The target is a response regulator receiver domain-containing protein from Ekhidna.

Target sequence: MSESKPSLIYLDDEEINLILFREMFKNDFDIFTTTSPHDAIDYVKSNNLDFILTDQLMPIMTGVEFLKELRDGEVAPDSMKVIISGFTQEGEVDSALETKLIDSFVSKPWSYQNLKELLLSRV

Starting nanobody, numbered sequentially along its chain: EVQLVESGGRLVRTGGSLRLSCAASGLTSSNAAWSWFRQAPGKEREVVADINVGKGSAWHADFVKGRFTISRDNAKNTVYLQMNSLKPEDTAVYYCARLSSEPRRDTGHWGQGTQVTVSS

Co-folded model of the target and the binder:
């Protein structure tokens, strides 16, 4: 059996999403959550993560912009990148998938079972 | 603007049952997740249960499994929490929350809470 759980960060400016995710998935992943893109960047630079999950629509920086900053800084090239959003601007998420900026897109509202199956099937 | 109103909280004896309701107004009936949280005096708010659309969509925290059941009625834009085998430790203010991508925002909305008190 595995001694450690897969590691994950979830960036979302809505605290309720972070609380729900942490409680639902605490037995499946080692989870860090934050509302701050700046704190997320610092954390990703300092930690080796299996998954990077981000909301798309956030006040200061979109999920796509956050992930581009990581890519431009050559941070976490091997982490799986997922955008979780209930709203996307036309073409932006499609372009991120085409250019391999993200590996997957997940619609909000996510369910425990569907999101668990997606993430753990890729570990 | 979404408005959530919880109801059904009251005083019950240990071992008793109670059903909480939460109705939403001021929004469309599109795709949404619903959650119940609770907060006991001096403690942090914790997740009790969540329900989304789709098969197998309900989730319950370990401390309430087998005792509490979340359900939804989409036609009434309402979520419920059936609480059985109540214990004094279940005493808390219970809040519903609704997460929806409409009107094109990923925002959470909280109700004002309903008090549940379980006496020995």
């Amino acid at each position: 059996m595995s001694e450690s759980k897969p590691s994950l960060i979830y960036l979302d400016d809505e605290e309720i999403n972070l609380i729900l995710f942490r409680e639902m998935f605490k037995n499946d992943f080692d989870i860090f959550t934050t509302t701050s893109p700046h704190d997320a960047i610092d954390y990703v630079k300092s930690n080796n993560l299996d998954f990077i999950l981000t909301d798309q629509l956030m006040p200061i920086m979109t999920g796509v912009e956050f992930l581009k900053e990581l890519r431009d800084g050559e941070v976490a090239p091997d982490s799986m990148k997922v955008i979780i959003s209930g709203f996307t601007q036309e073409g932006e998420v499609d372009s991120a998938l085409e250019t391999k900026l993200i590996d997957s897109f997940v619609s909000k509202p996510w369910s425990y079972q569907n999101l668990k199956e997606l993430l753990l099937s890729r570990v | 603007e979404v408005q959530l109103v919880e109801s059904g909280g009251r005083l019950v004896r240990t071992g008793g049952s109670l059903r909480l309701s939460c109705a939403a107004s001021g929004l469309t009936s599109s795709n949404a997740a619903w959650s119940w949280f609770r907060q006991a005096p001096g403690k942090e708010r914790e997740v009790v249960a969540d329900i989304n659309v789709g098969k197998g969509s309900a989730w319950h925290a370990d401390f309430v499994k087998g005792r509490f059941t979340i359900s939804r009625d989409n036609a009434k834009n309402t979520v419920y929490l059936q609480m059985n085998s109540l214990k004094p430790e279940d005493t808390a203010v219970y809040y519903c929350a609704r997460l929806s991508s409409e009107p094109r925002r990923d925002t959470g909305h909280w109700g004002q809470g309903t008090q549940v008190t379980v006496s020995s």

All structures and binding outcomes here are computed predictions, not laboratory measurements.

## Round 1: K55D

Binder K55, in CDR2, has no steady contact with the target. The prediction for K55D places it above the starting design, and the substitution is kept. The aspartate finds no steady partner either, and binder N52 loses its hydrogen bonds to the backbone of target P109 and W110. The contacts do not explain the gain.

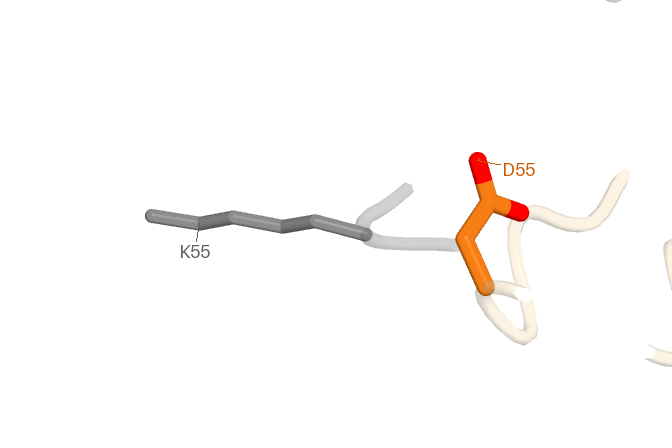
K55D, with the old binder laid onto the new pose; close-ups show the old side chain in gray, the new in orange and target residues in blue, though none is near enough here. Here and below, any dashes link polar atoms that lie close in one sampled model; only those that persist from model to model count as bonds in the text.

## Round 2: A33S

Consider A33S, in CDR1, where the alanine rests against target P109. Relative to the best design so far, predicted affinity is raised, and the serine is carried forward. It keeps the proline contact, while the backbone of binder G108 gains a hydrogen bond to target E14. Serine seems small enough to fit, and its benefit may be indirect.

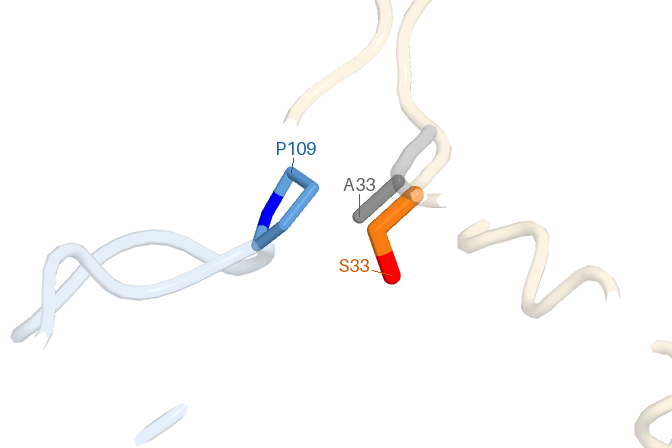
A33S beside target P109.

## Round 3: W59E

Binder W59, in CDR2, lies against target E23, M24 and Y112. In predicted binding, the W59E variant falls far short of the best design so far and is dropped. No reliable pose emerges. The likely problem is the exchange of a broad, largely nonpolar ring for a negative charge near E23.

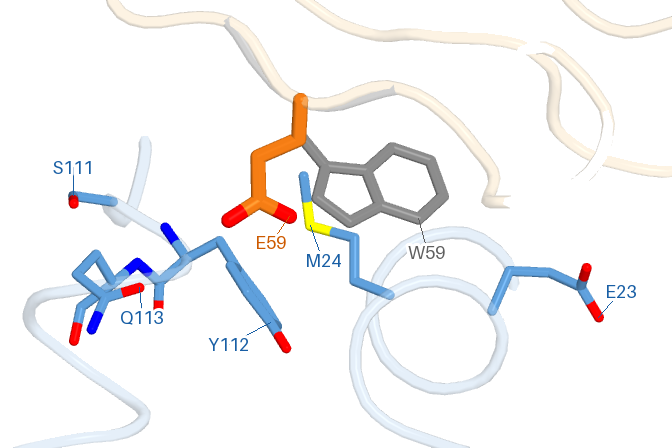
W59E laid onto the earlier design's pose, with target E23, M24, S111, Y112 and Q113.

## Round 4: L99W

Binder L99, in CDR3, touches target E14 and I16. When L99W is introduced into the best design so far, modelled binding declines, so leucine stays. Tryptophan keeps I16 and reaches target N17 and P109, but E14 loses both this contact and its hydrogen bond to binder G108. The larger ring may disturb the fit of CDR3.

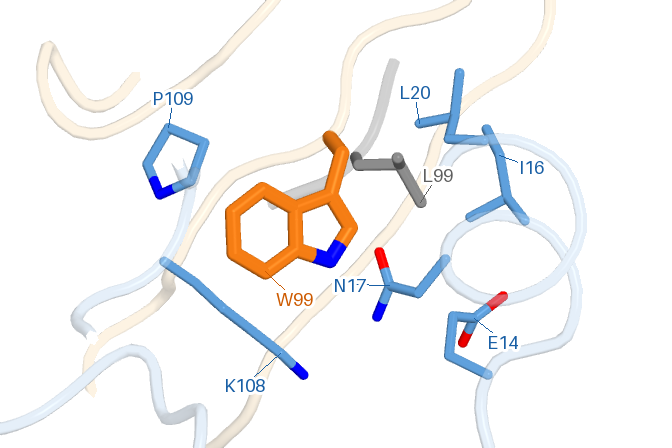
L99W among target E14, I16, N17, L20, K108 and P109.

## Round 5: G108V

G108V replaces a CDR3 glycine whose backbone hydrogen-bonds to target E14. Predicted affinity goes up, and valine joins the best design so far. The hydrogen bond gives way to packing against target E14 and I16, while binder N31 and N52 gain hydrogen bonds to the backbone of target K108 and P109, respectively. Added nonpolar contact at I16 plausibly helps to offset packing lost elsewhere, at target I19 and L20.

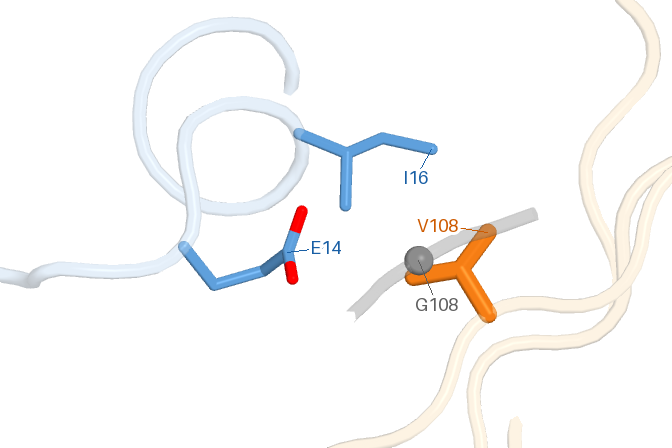
G108V with target E14 and I16.

## Round 6: E102T

Binder E102, in CDR3, only grazes target F87. Introducing E102T leaves computed affinity about unchanged, and the substitution is not kept. Threonine brushes target G86 instead, and neither side chain appears engaged enough to matter.

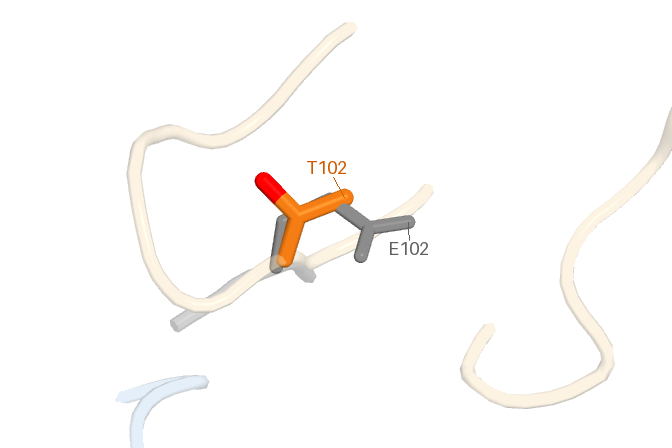
E102T, with no target residue close enough to be drawn.

## Round 7: N52H and P103Y

Binder N52 hydrogen-bonds to the backbone of target P109, and P103, in CDR3, rests on target F87. The prediction for N52H with P103Y places the pair above the best design so far, and both are kept.

Histidine preserves the hydrogen bond and adds contact with target S111, while binder S57 gains a hydrogen bond to the backbone of target Q113. The tyrosine has no steady partner. A better fit of CDR2 is plausible, but neither substitution can be credited alone.

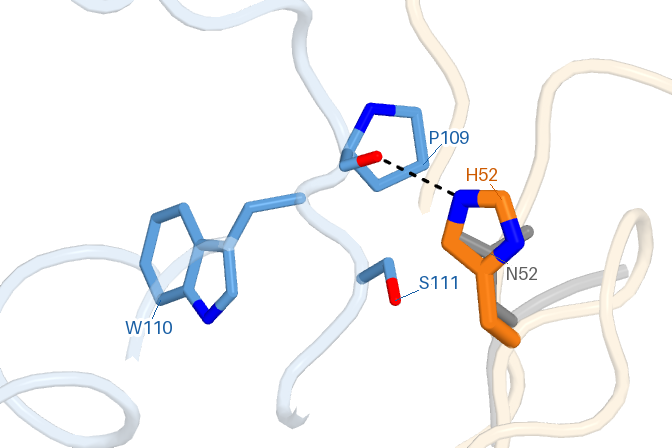
N52H with target P109, W110 and S111.

## Round 8: R104S

Consider R104S, which removes a CDR3 arginine that touches target L57 and forms a salt bridge with target E90. Expected affinity is neither appreciably raised nor lowered, and arginine stays. Serine retains the L57 contact without the bridge. The charge pair may contribute little, as is common where water competes for both partners.

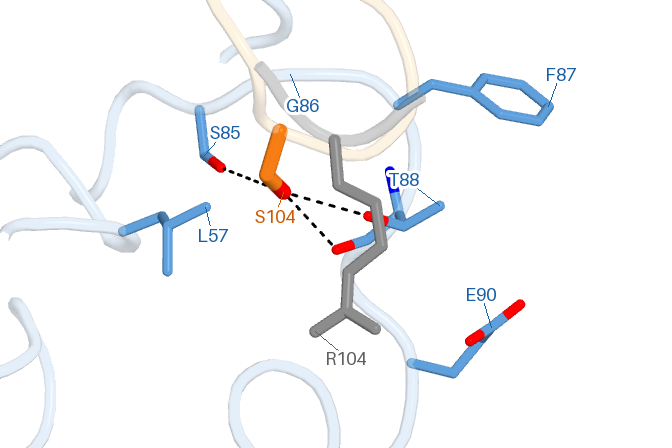
R104S with target L57, E90 and the stretch from S85 to T88.

## Round 9: S33L and W59L

Binder S33 sits against target P109, while W59 covers target E23, M24 and Y112. The variant with S33L and W59L greatly underperforms the best design so far in predicted binding, and neither is kept. Binder L33 reaches M24 as well as P109, and L59 loses E23. Crowding at 33, reduced coverage at 59, or both could be responsible.

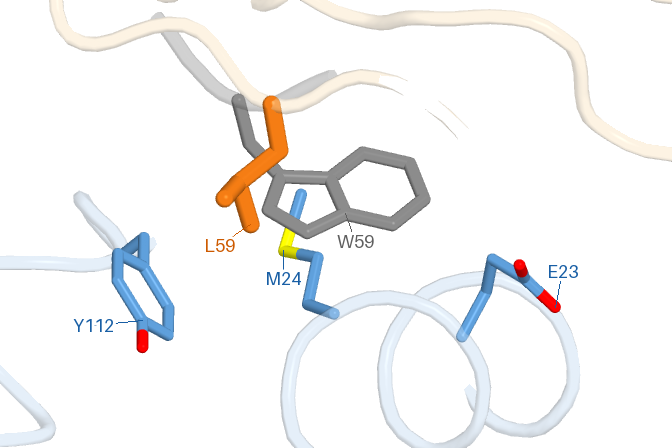
W59L with target E23, M24 and Y112.

## Round 10: W59F

W59F offers a smaller aromatic ring to the tryptophan's partners, target E23, M24 and Y112. When it is introduced, modelled binding holds steady, and the best design so far keeps tryptophan. Phenylalanine maintains all three contacts, and binder V47 and A61 gain contacts with target I19 and E23, respectively. A nonpolar aromatic face seems sufficient here, without the indole nitrogen.

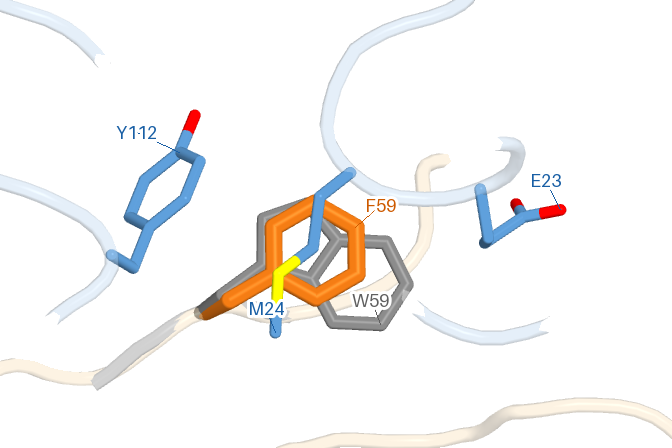
W59F against target E23, M24 and Y112.

## Round 11: S57L

S57L replaces the CDR2 serine that hydrogen-bonds to the backbone of target Q113. Predicted affinity goes sharply down, and serine is retained. Leucine lies against target S111, but the hydrogen bond is gone. This site probably suits a small polar group better than added nonpolar bulk.

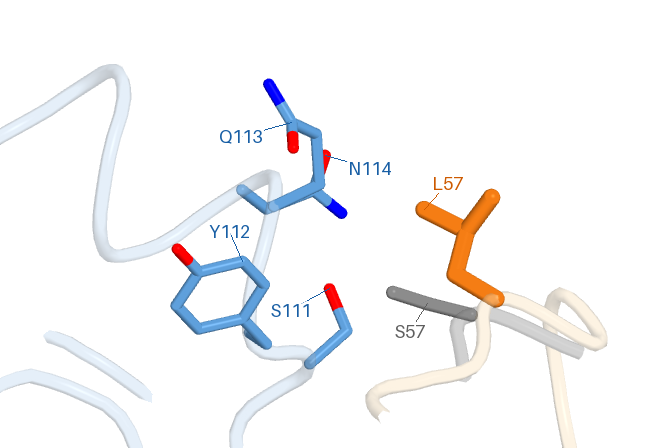
S57L beside target S111, Y112, Q113 and N114.

## Round 12: S33F

Binder S33, which touches target P109, is now changed alone. Introducing S33F greatly decreases computed affinity, and the variant is set aside. The ring contacts target P109 and W110, but three CDR2 interactions disappear: the packing of binder H52 on target S111, a hydrogen bond that binder D55 by now makes to S111, and the bond from binder S57 to target Q113. Bulk at 33 probably pries the neighboring loop away.

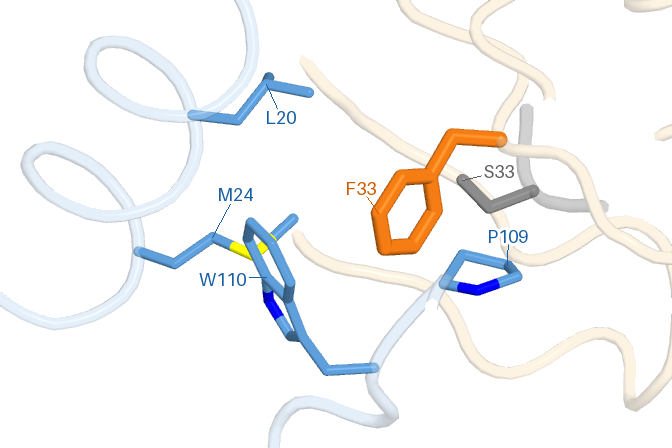
S33F among target L20, M24, P109 and W110.

## Round 13: W59H

W59H puts an imidazole where tryptophan meets target E23, M24 and Y112. The prediction places it far below the best design so far, so tryptophan stays. Histidine touches M24 and Y112 and hydrogen-bonds to the M24 backbone, but loses E23. Given the result with phenylalanine, aromaticity alone seems insufficient: the ring probably must also be broad and nonpolar.

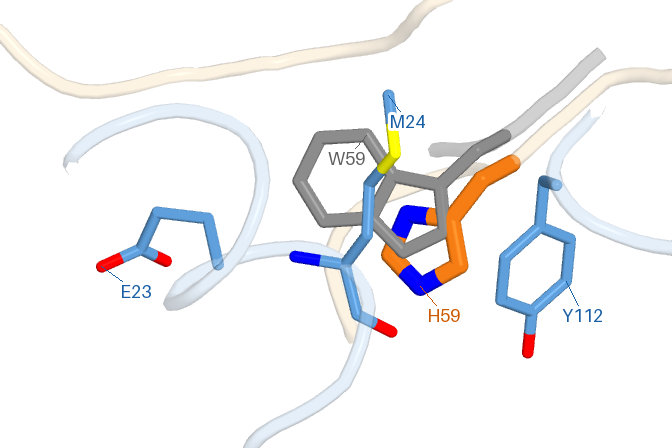
W59H with target E23, M24 and Y112.

## Round 14: N31F and D50K

Consider N31F together with D50K. Binder N31, in CDR1, hydrogen-bonds to the backbone of target K108, and D50, in CDR2, rests against target M24. Relative to the best design so far, predicted affinity is greatly lowered, and both are discarded.

Phenylalanine loses the hydrogen bond and merely skims target K108 and P109. Lysine contacts target L20 and M24 and bonds to the backbone of target W110. Fitting a longer charged side chain against this nonpolar patch may be costly, but the two effects cannot be separated.

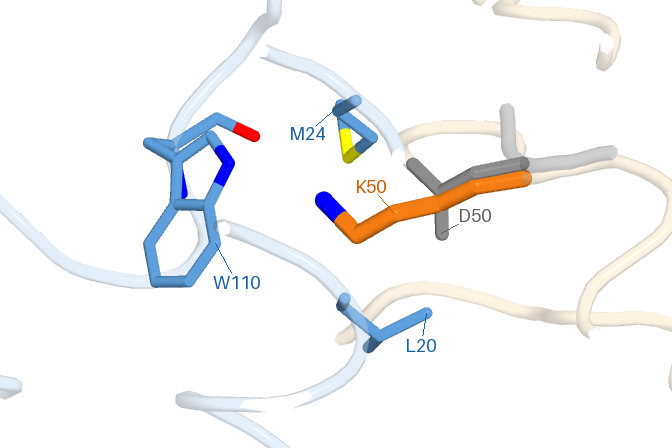
D50K with target L20, M24 and W110.

## Round 15: H52N and E102S

Binder H52 bonds to the backbone of target P109 and touches S111, while binder E102 now has no steady contact. The variant with H52N and E102S underperforms the best design so far in modelled binding and is not kept.

Asparagine holds the P109 bond but loses S111, and binder S57 switches its hydrogen bond from target Q113 to S111. Binder S102 lightly brushes target G86 and F87. As in round 7, histidine accompanies both the Q113 bond and the better result, though a second substitution again clouds the comparison.

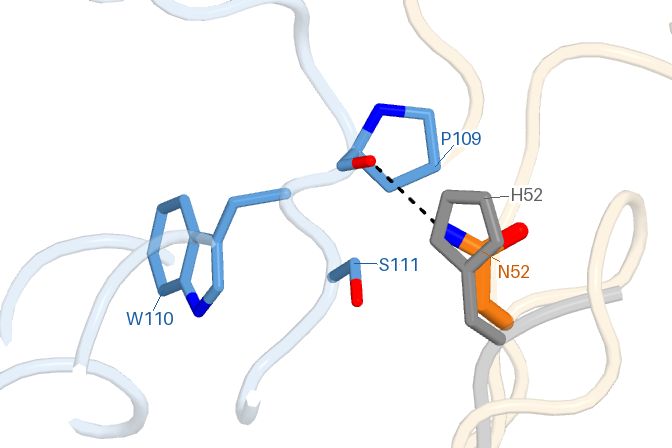
H52N beside target P109, W110 and S111.

## Round 16: S35I

Binder S35, in CDR1, scarcely reaches target L20. When S35I is introduced, predicted binding declines steeply, so serine stays. Isoleucine presses on target L20 and M24, and the pose shifts. Binder F37, V47 and D50 lose their respective contacts with target I16, E23 and M24, and binder D106 approaches the like charge of target E14. There is apparently too little room for the branched side chain.

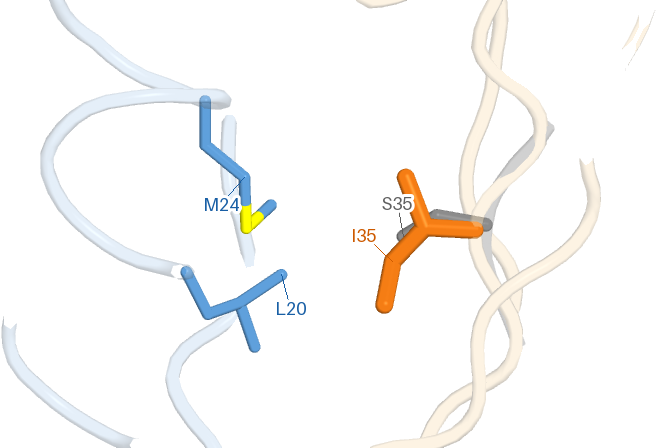
S35I with target L20 and M24, the old binder laid onto the new pose.

## Round 17: N31K

N31K replaces the asparagine that bonds to the backbone of target K108. Expected affinity is essentially flat, and the substitution is not adopted. Lysine makes only glancing contacts with target G86, T88, K108 and P109, while binder R104 gains contact with target F87. The lost hydrogen bond seems dispensable, or else is compensated.

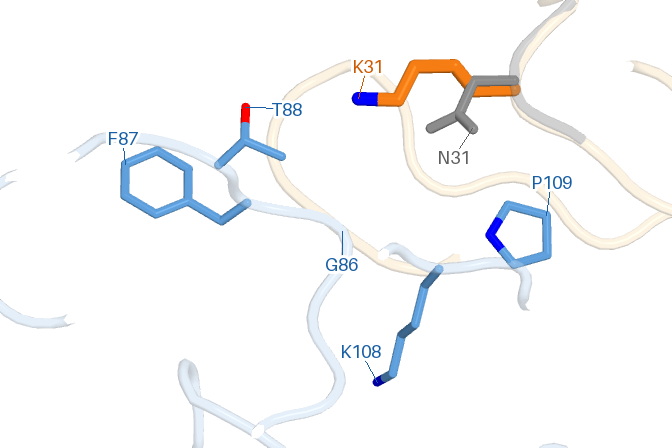
N31K near target G86, F87, T88, K108 and P109.

## Round 18: D106N

Binder D106, in CDR3, forms a salt bridge with target K108 and a hydrogen bond with N17, but lies near the target's acidic D12 and D55. Introducing D106N leaves predicted affinity about the same, and aspartate remains. Asparagine only grazes target E14, G86 and K108, while gains elsewhere include a hydrogen bond from binder S101 to the K108 backbone. Lost attraction and relieved repulsion may roughly cancel.

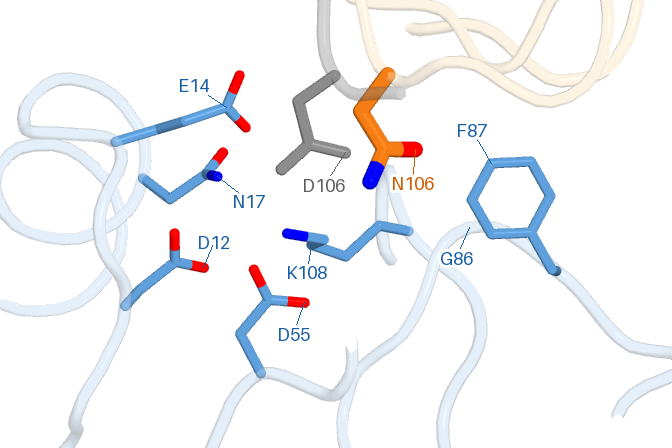
D106N among target D12, E14, N17, D55, G86, F87 and K108.

## What the target wants

The best design overall comes from round 7 and carries A33S, N52H, K55D, P103Y and G108V. Its interface is confidently modelled, and its predicted binding is far better than that of the start.

Final sequence: EVQLVESGGRLVRTGGSLRLSCAASGLTSSNASWSWFRQAPGKEREVVADIHVGDGSAWHADFVKGRFTISRDNAKNTVYLQMNSLKPEDTAVYYCARLSSEYRRDTVHWGQGTQVTVSS

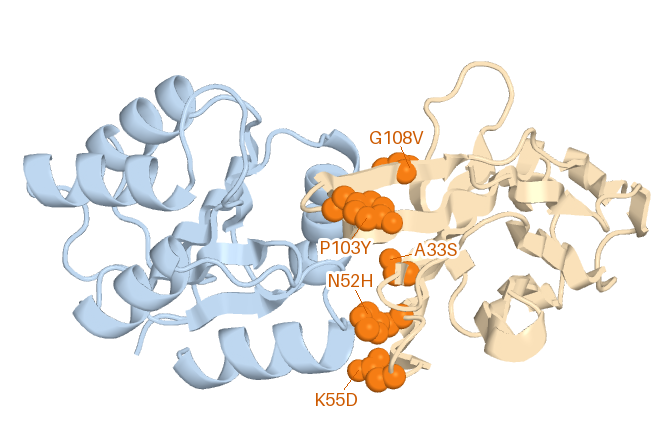
The final complex, with the target pale blue, the binder pale orange and the side chains that differ from the start as orange spheres.

The predictions favor nonpolar cover for the target's helical surface. Binder F37, L99, V108 and W110 gather around target I16, and binder V47 meets L20 and E23. Valine is preferred to glycine at binder position 108, and leucine to tryptophan at 99. Position 59 calls for a broad, nonpolar aromatic ring over target E23, M24 and Y112: tryptophan or phenylalanine serves, whereas histidine and glutamate do not.

Along the target's stretch from P109 to Q113, the favored binder has serines at 33 and 57, aspartate at 55 and histidine at 52, although the histidine's support comes only from paired substitutions. Binder positions 31, 102, 104 and 106 each tolerate the single substitution tried, even where a hydrogen bond or salt bridge is lost.

The predictions chiefly warn against losing the nonpolar ring at 59 and adding bulk at binder positions 33, 35 and 57. At those three serines, a larger side chain makes new contacts of its own but costs interactions that the binder already has.